The target is a DUF3024 domain-containing protein from Saprospirales.

Target sequence: MKSKDIQKGTTPEQAHELLYKYHEFIRPPEEIRNKLDIGYSFDGRYIEFFEIRPDWTDKTIIRHHPYAKIRYVKAHGVWRLFWRRASGKWETYKPFPESSDLGDLLEVIDEDSYGCFKG

Starting nanobody, numbered sequentially: QVQLQESGGGLVQAGGSLRLSCAVSGITFSTYHMYWYRQAPGKQRELVAIIYYDGGTDYADSAKGRFTISRDNTKNTVYLQMDNLKPEDTAVYYCNAWGSYRDYWGQGTQVTVSS

Structure prediction before any mutation:
């Protein structure tokens, strides 16, 4: 390994364990998960977070409400953060759009300073 | 500082009604799900009702048909209307805010239902 190739920040391989632990931290108590839970997906490039809750008019329908997306950009070694507009379109989160450290973006989502990550 | 302040508790006879309020400050209230929990002496805290930030609601079985949760985003306040109260509803009632994965609790308000 060349000295300039030392990986800094969070790699996609490291993200799997971080996301697992983060997910356990953010989930609501087990007793209310049938009324509200949090899920995520990660395919090695895209992370998507969503609330899981029954439709309140027909509780046999379970709905996912996406609220944050993070994309890994391998060429630059960074993660980029997106929020979901009311239209359903994803937009760059301009106040803090990227970091090489995935944990920074998870903290930004948790702080939710501008109310963009409803959840 | 985030503050949740419950009010409206007290002593009421069985069959009566109470309206609890929880005033919230220090957060963007409109983005938070709001909850009412209760805890009777010697029992575990239990969920009573949830109101989602978009206005949807859900209830514990013990509260269905008797309790109504609501919110007023202009006053940063969540309410619990409790009707047809029973001695079994005697508990400390807690307001809870959960959103952006932060968990905030009020100090509780006592509800005592006499027979």
């Amino acid at each position: 390994m060349k000295s300039k190739d030392i990986q800094k920040g969070t790699t996609p391989e490291q993200a799997h364990e971080l996301l697992y632990k983060y997910h356990e931290f953010i989930r609501p108590p087990e007793e209310i998960r049938n009324k509200l839970d949090i899920g995520y997906s990660f395919d090695g490039r895209y992370i998507e977070f969503f609330e899981i809750r029954p439709d309140w008019t027909d509780k046999t329908i379970i709905r996912h409400h996406p609220y944050a997306k993070i994309r890994y950009v391998k060429a630059h070694g960074v993660w980029r953060l997106f929020w979901r507009r009311a239209s359903g379109k994803w937009e760059t989160y301009k106040p803090f759009p990227e970091s090489s450290d995935l944990g920074d973006l998870l903290e930004v989502i948790d702080e939710d300073s501008y109310g963009c990550f409803k959840g | 500082q985030v503050q949740l302040q419950e009010s409206g508790g007290g002593l009421v006879q069985a069959g009566g009604s109470l309206r609890l309020s929880c005033a919230v400050s220090g957060i963007t209230f409109s983005t938070y799900h709001m909850y009412w929990y209760r805890q009777a002496p010697g029992k575990q805290r239990e969920l009573v009702a949830i109101i989602y930030y978009d206005g949807g609601t859900d209830y514990a079985d013990s509260a269905k048909g008797r309790f109504t949760i609501s919110r007023d985003n202009t006053k940063n306040t969540v309410y619990l209307q409790m009707d047809n109260l029973k001695p079994e509803d005697t508990a400390v009632y807690y307001c809870n805010a959960w959103g952006s994965y932060r968990d905030y609790w009020g100090q509780g308000t006592q509800v005592t239902v006499s027979s």

All structures and outcomes here are computed predictions about the interface, not measurements.

## Design 1

With tryptophan in place of Asp54 and tyrosine in place of Arg102, predicted recognition of the target is far poorer. Asp54 in CDR2 forms a salt bridge with target Arg53, which tryptophan cannot do, while Arg102 in CDR3 only grazes the target. No reliable pose emerges, so blaming the lost charge is an inference.

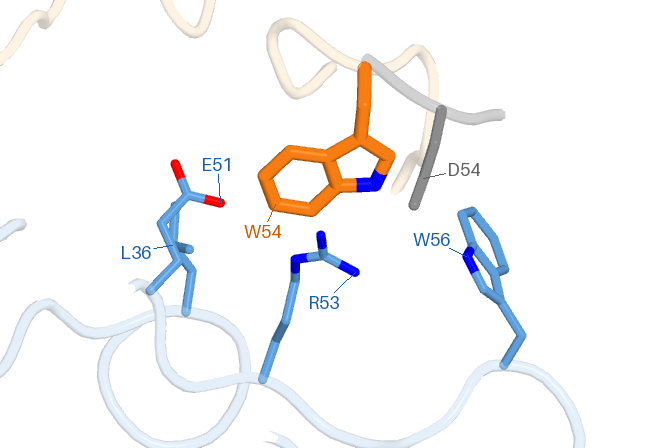
Tryptophan in place of Asp54 near target Arg53 and Trp56, with the old side chain gray, the new orange and the target blue. The close-ups each come from a single predicted structure, whose polar contacts are dashed; some don't hold up in repeat predictions, and the text doesn't count them.

## Design 2

Aspartate in place of Ile50 and alanine in place of Gly56 are predicted to be unfavorable. Ile50 packs against target Lys35, and Gly56 skims target Trp56. Burying a charge at position 50 may be costly, but the placement is too uncertain to tell.

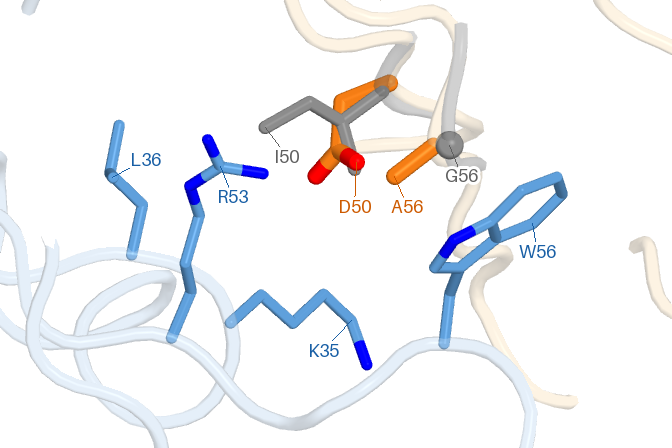
Aspartate 50 and alanine 56 overlaid on the earlier pose, near target Lys35 and Trp56.

## Design 3

Carrying asparagine in place of Tyr53 and serine in place of Asp54, the nanobody is expected to bind more weakly. The mutations remove a ring resting on target Lys118 and the charge paired with target Arg53. Again, no dependable pose appears.

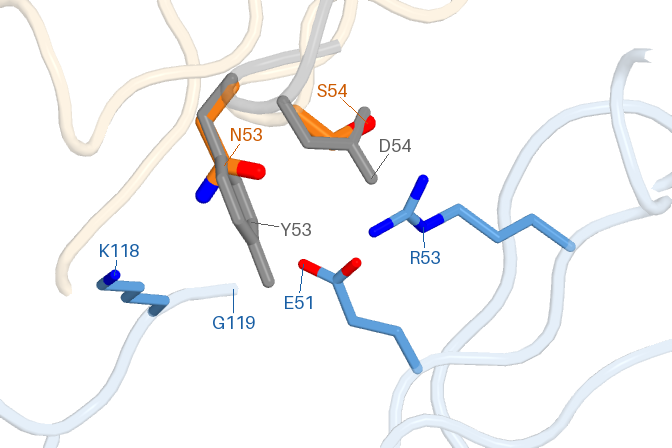
Asparagine 53 and serine 54 overlaid on the earlier pose, near target Arg53 and Lys118.

## Design 4

For tryptophan in place of Asp58 and tyrosine in place of Trp98, modelled binding strength shrinks. Asp58 pairs with target Lys35 and Lys59, while Trp98 covers target Pro28, Leu36 and Ile38. Losing the charge or the broad ring could matter, though the new contacts are uncertain.

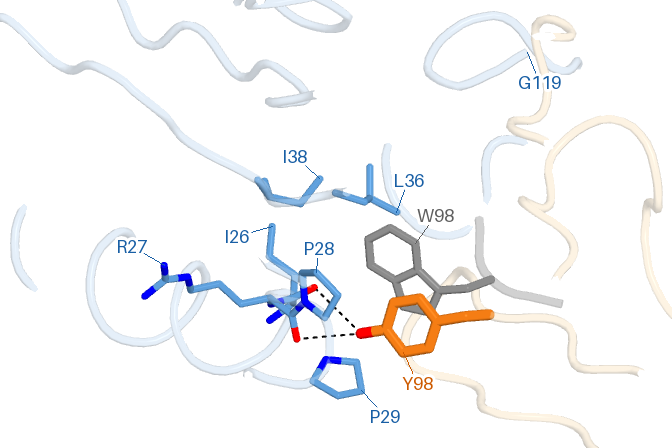
Tyrosine in place of Trp98, near target Pro28, Leu36 and Ile38.

## Design 5

With threonine in place of Asp54, alanine in place of Gly56 and valine in place of Arg102, predicted recognition is much poorer. The pose is unresolved. As in designs 1 and 3, a neutral residue 54 cannot form the salt bridge to target Arg53, a plausible shared cause.

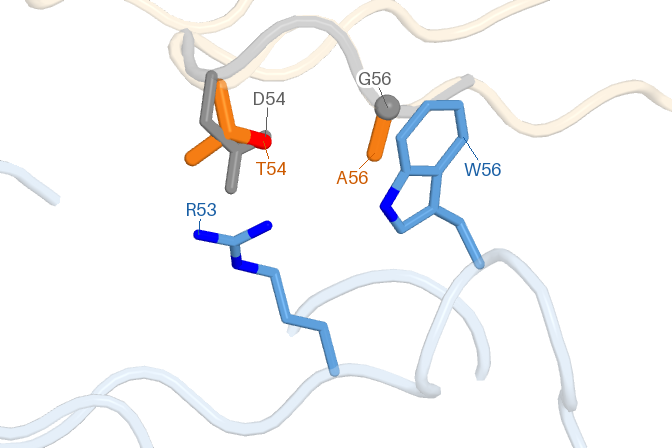
Threonine 54 and alanine 56 overlaid on the earlier pose, near target Arg53 and Trp56.

## Design 6

Isoleucine in place of Tyr35 and arginine in place of Tyr59 are predicted to be strongly favorable. Ile35 in CDR1 gives up the tyrosine's packing on target Ile32, and position 59 remains peripheral. The gains lie elsewhere: the binder's Tyr37 meets Ile32, Ile50 meets target Leu36, and Arg45 pairs with target Glu31, although Ser100 loses its hydrogen bond to target Asp112. Perhaps the smaller residue 35 lets its neighbors settle. This becomes the working design.

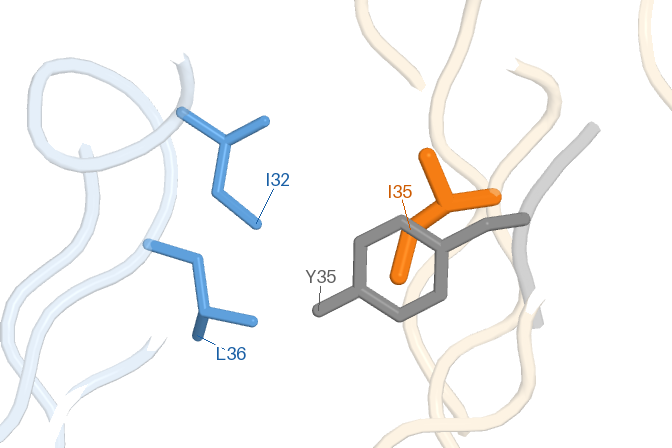
Isoleucine in place of Tyr35, near target Ile32 and Leu36.

## Design 7

Carrying leucine in place of Asp58, asparagine in place of Arg59 and glutamate in place of Ser100, the nanobody probably binds far more weakly than the working design. Leu58 still packs against target Lys35 but loses the salt bridge. Glu100 sits near target Asp112, where like charges should repel.

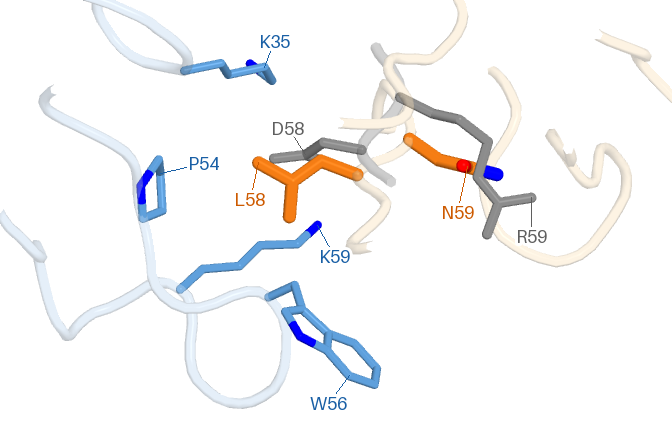
Leucine 58 and asparagine 59, near target Lys35, Pro54 and Lys59.

## Design 8

For glycine in place of Thr31, arginine in place of Tyr53 and arginine in place of Ser100, predicted binding strength grows. Ser100 hardly reached the target, whereas Arg100 packs on target Ile38 and Tyr67 and hydrogen-bonds to the backbone of Phe117 and Lys118. Both new arginines form salt bridges with target Glu51. That seemingly outweighs the binder's Arg53 approaching the target's Arg53, position 31 withdrawing from Lys118, and the loss of the Arg45 salt bridge. All three mutations enter the working design.

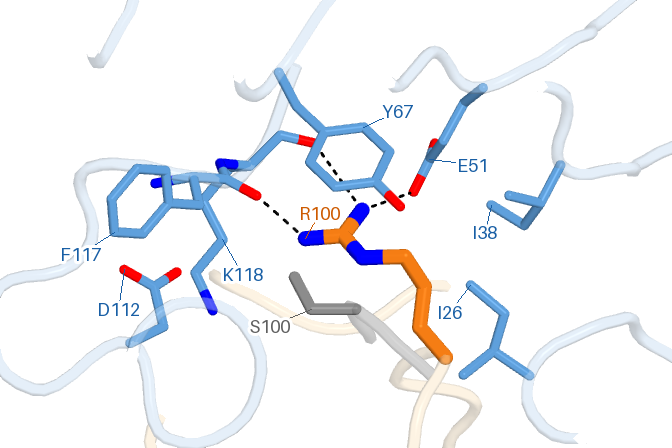
Arginine in place of Ser100, near target Ile38, Glu51, Tyr67 and Phe117.

## Design 9

With serine in place of Gly31, arginine in place of Asp58 and threonine in place of Trp98, modelled recognition is far poorer. The nanobody docks differently, with Thr98 against target Lys21. Threonine is probably too small for tryptophan's hydrophobic patch, and Arg58 would face two lysines in the old pose.

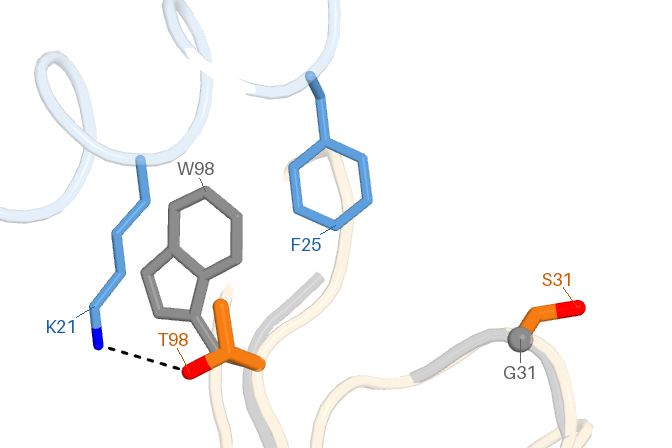
Threonine 98 and serine 31, with the old binder overlaid on the new pose, near target Lys21 and Phe25.

## Design 10

Glutamate in place of Asp58, aspartate in place of Arg59 and tyrosine in place of Arg100 are computed to be unfavorable. Glu58 pairs with target Lys59 instead of Lys35, and residue 59 stays marginal. Tyr100 hydrogen-bonds to target Glu51 but lacks arginine's salt bridge and backbone bonds, suggesting that a ring is an incomplete substitute.

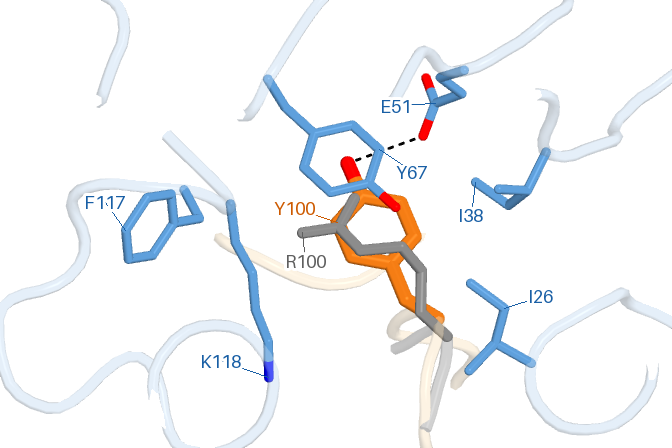
Tyrosine in place of Arg100, near target Ile38, Glu51 and Lys118.

## Design 11

Carrying arginine in place of Tyr52, tyrosine in place of Arg53 and threonine in place of Asp58, the nanobody is expected to bind much more weakly. The pose changes, taking Tyr53 to target Phe25. Gone are the salt bridges from positions 53 and 58, along with Tyr52's packing on target Leu36 and Arg53.

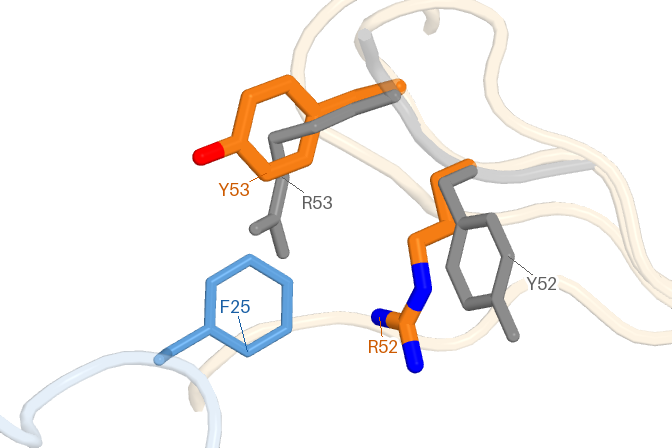
Tyrosine 53 and arginine 52, with the old binder overlaid on the new pose, near target Phe25.

## Design 12

For valine in place of Thr57 and asparagine in place of Asp58, predicted binding strength shrinks sharply. The nanobody shifts, and neither residue holds a contact. Thr57 bonded to target Lys59 through its backbone, which valine shares, so the missing charge at 58 or altered loop shape may be responsible.

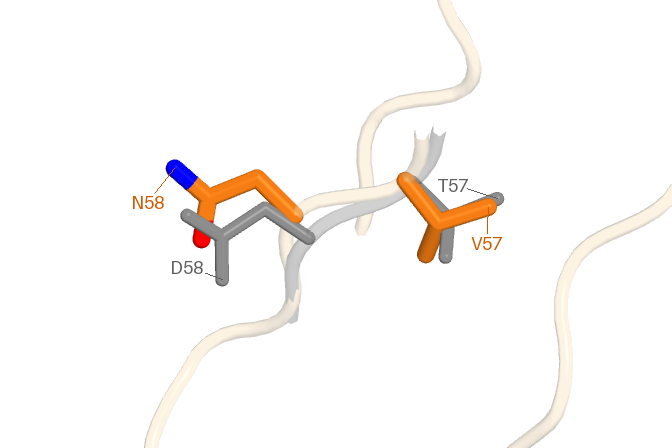
Asparagine 58 and valine 57, with the old binder overlaid on the new pose and no target residue close enough to draw.

## Design 13

With leucine in place of Tyr52, alanine in place of Gly56 and proline in place of Arg59, predicted recognition is poorer. Leu52 keeps the packing on target Leu36 and Arg53 but loses the hydrogen bond to the Lys35 backbone. Ala56 gains packing on target Trp56, apparently too little to compensate, and Pro59 remains peripheral.

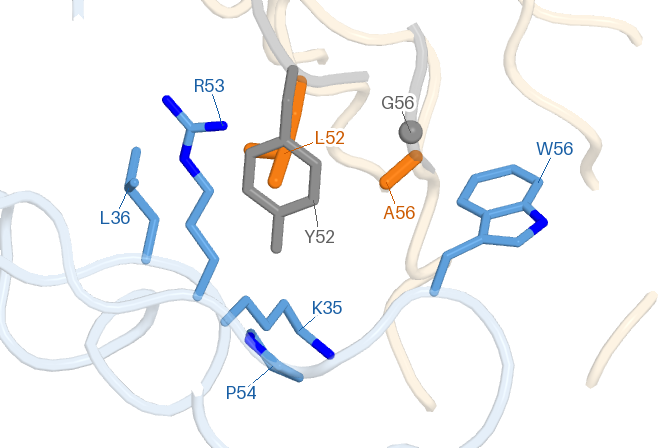
Leucine 52 and alanine 56, near target Lys35, Leu36 and Trp56.

## Design 14

Arginine in place of Ile35 and tyrosine in place of Arg53 are modelled as very unfavorable. Tyr53 still rests on target Lys118 but loses the bond to its backbone and the Glu51 salt bridge. Arg35 only brushes target Ile32, whose hydrophobic side chain offers a charge no partner.

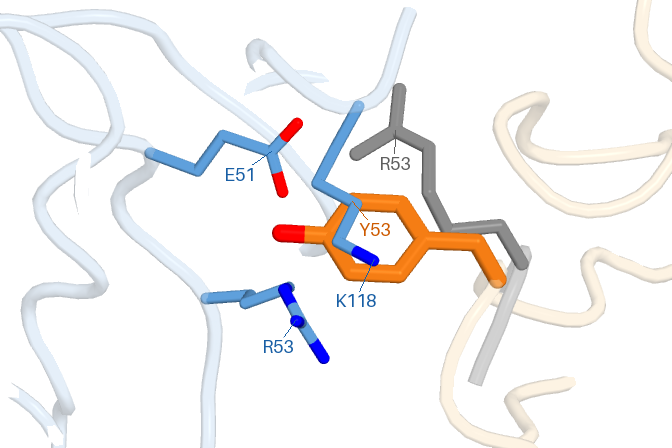
Tyrosine in place of the binder's Arg53, near target Glu51, Arg53 and Lys118.

## Design 15

Carrying proline in place of Ile35 and isoleucine in place of Gly56, the nanobody probably binds far more weakly. The new residues add packing on target Ile32 and Trp56 respectively, while the binder's His33 leaves target Arg53. These contacts hardly explain so large a drop; both mutations may strain the backbone.

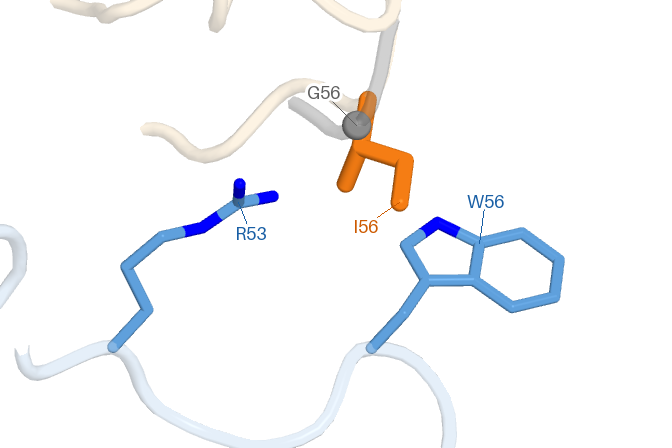
Isoleucine in place of Gly56, near target Arg53 and Trp56.

## Design 16

For serine in place of Arg53, asparagine in place of Asp58 and serine in place of Arg100, computed binding strength shrinks. Ser100 keeps a hydrogen bond to the target's Phe117 backbone, and Asn58 still packs on target Lys35 and Lys59. All three original residues made salt bridges, however, which these neutral replacements cannot.

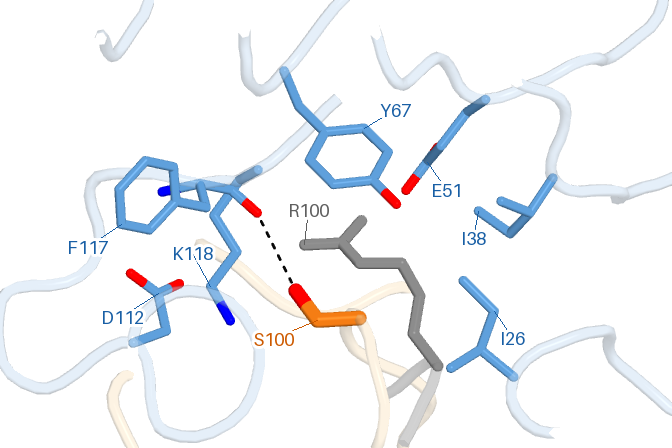
Serine in place of Arg100, near target Ile38, Glu51 and Phe117.

## Design 17

With tryptophan in place of Asp58, methionine in place of Arg100 and lysine in place of Tyr101, predicted recognition is far poorer. Lys101 keeps tyrosine's packing on target Phe25 and Asp110 and adds a salt bridge to the latter. Trp58 and Met100 offer only packing, and their lost salt bridges to target Lys35 and Glu51 likely cost more.

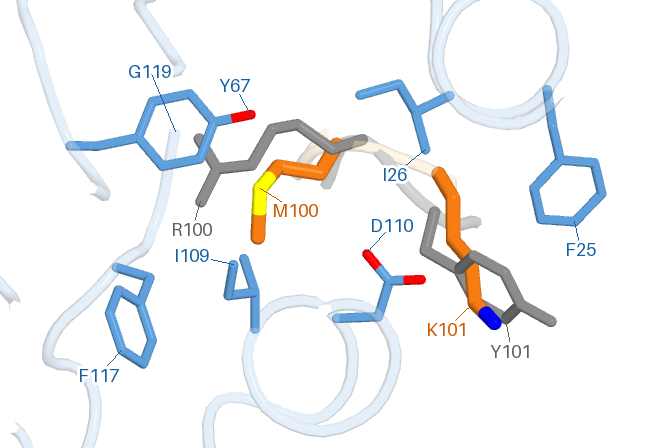
Methionine 100 and lysine 101, near target Phe25, Tyr67 and Asp110.

## What the target wants

The best overall is design 8, predicted to bind far better than the start through Gly31, Ile35, Arg53, Arg59 and Arg100.

Final sequence: QVQLQESGGGLVQAGGSLRLSCAVSGITFSGYHMIWYRQAPGKQRELVAIIYRDGGTDRADSAKGRFTISRDNTKNTVYLQMDNLKPEDTAVYYCNAWGRYRDYWGQGTQVTVSS

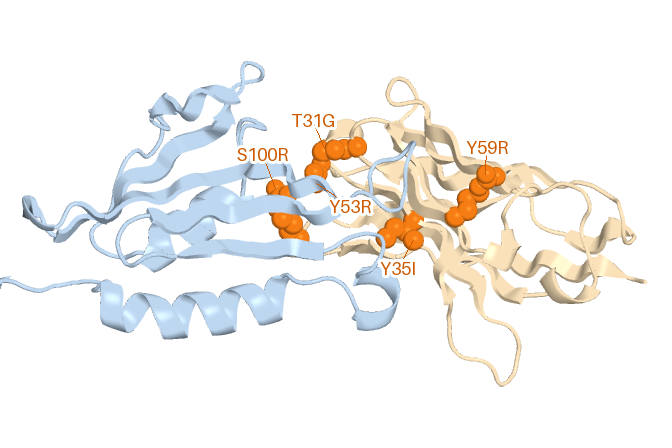
The final complex, with the target pale blue, the binder pale orange and the mutated side chains as orange spheres.

The predictions favor matched charges: binder arginines at 53 and 100 for target Glu51 and the nearby backbone, and aspartates at 54 and 58 for target Arg53 and Lys35. They also favor a broad aromatic at 98 over target Pro28, Leu36 and Ile38, and a tyrosine at 52 that both packs and hydrogen-bonds. The binder's His33 adds a hydrogen bond to Glu51, Tyr101 rests on target Phe25, and Tyr37, Leu47 and Ile50 cover target Ile32 and Leu36, with isoleucine preferred at 35.

The models disfavor replacing either aspartate, an acid at 50 or 100, arginine or proline at 35, and anything larger than glycine at 56. Every design combines mutations, so each preference is an inference, but extra packing repeatedly fails to make up for a lost salt bridge.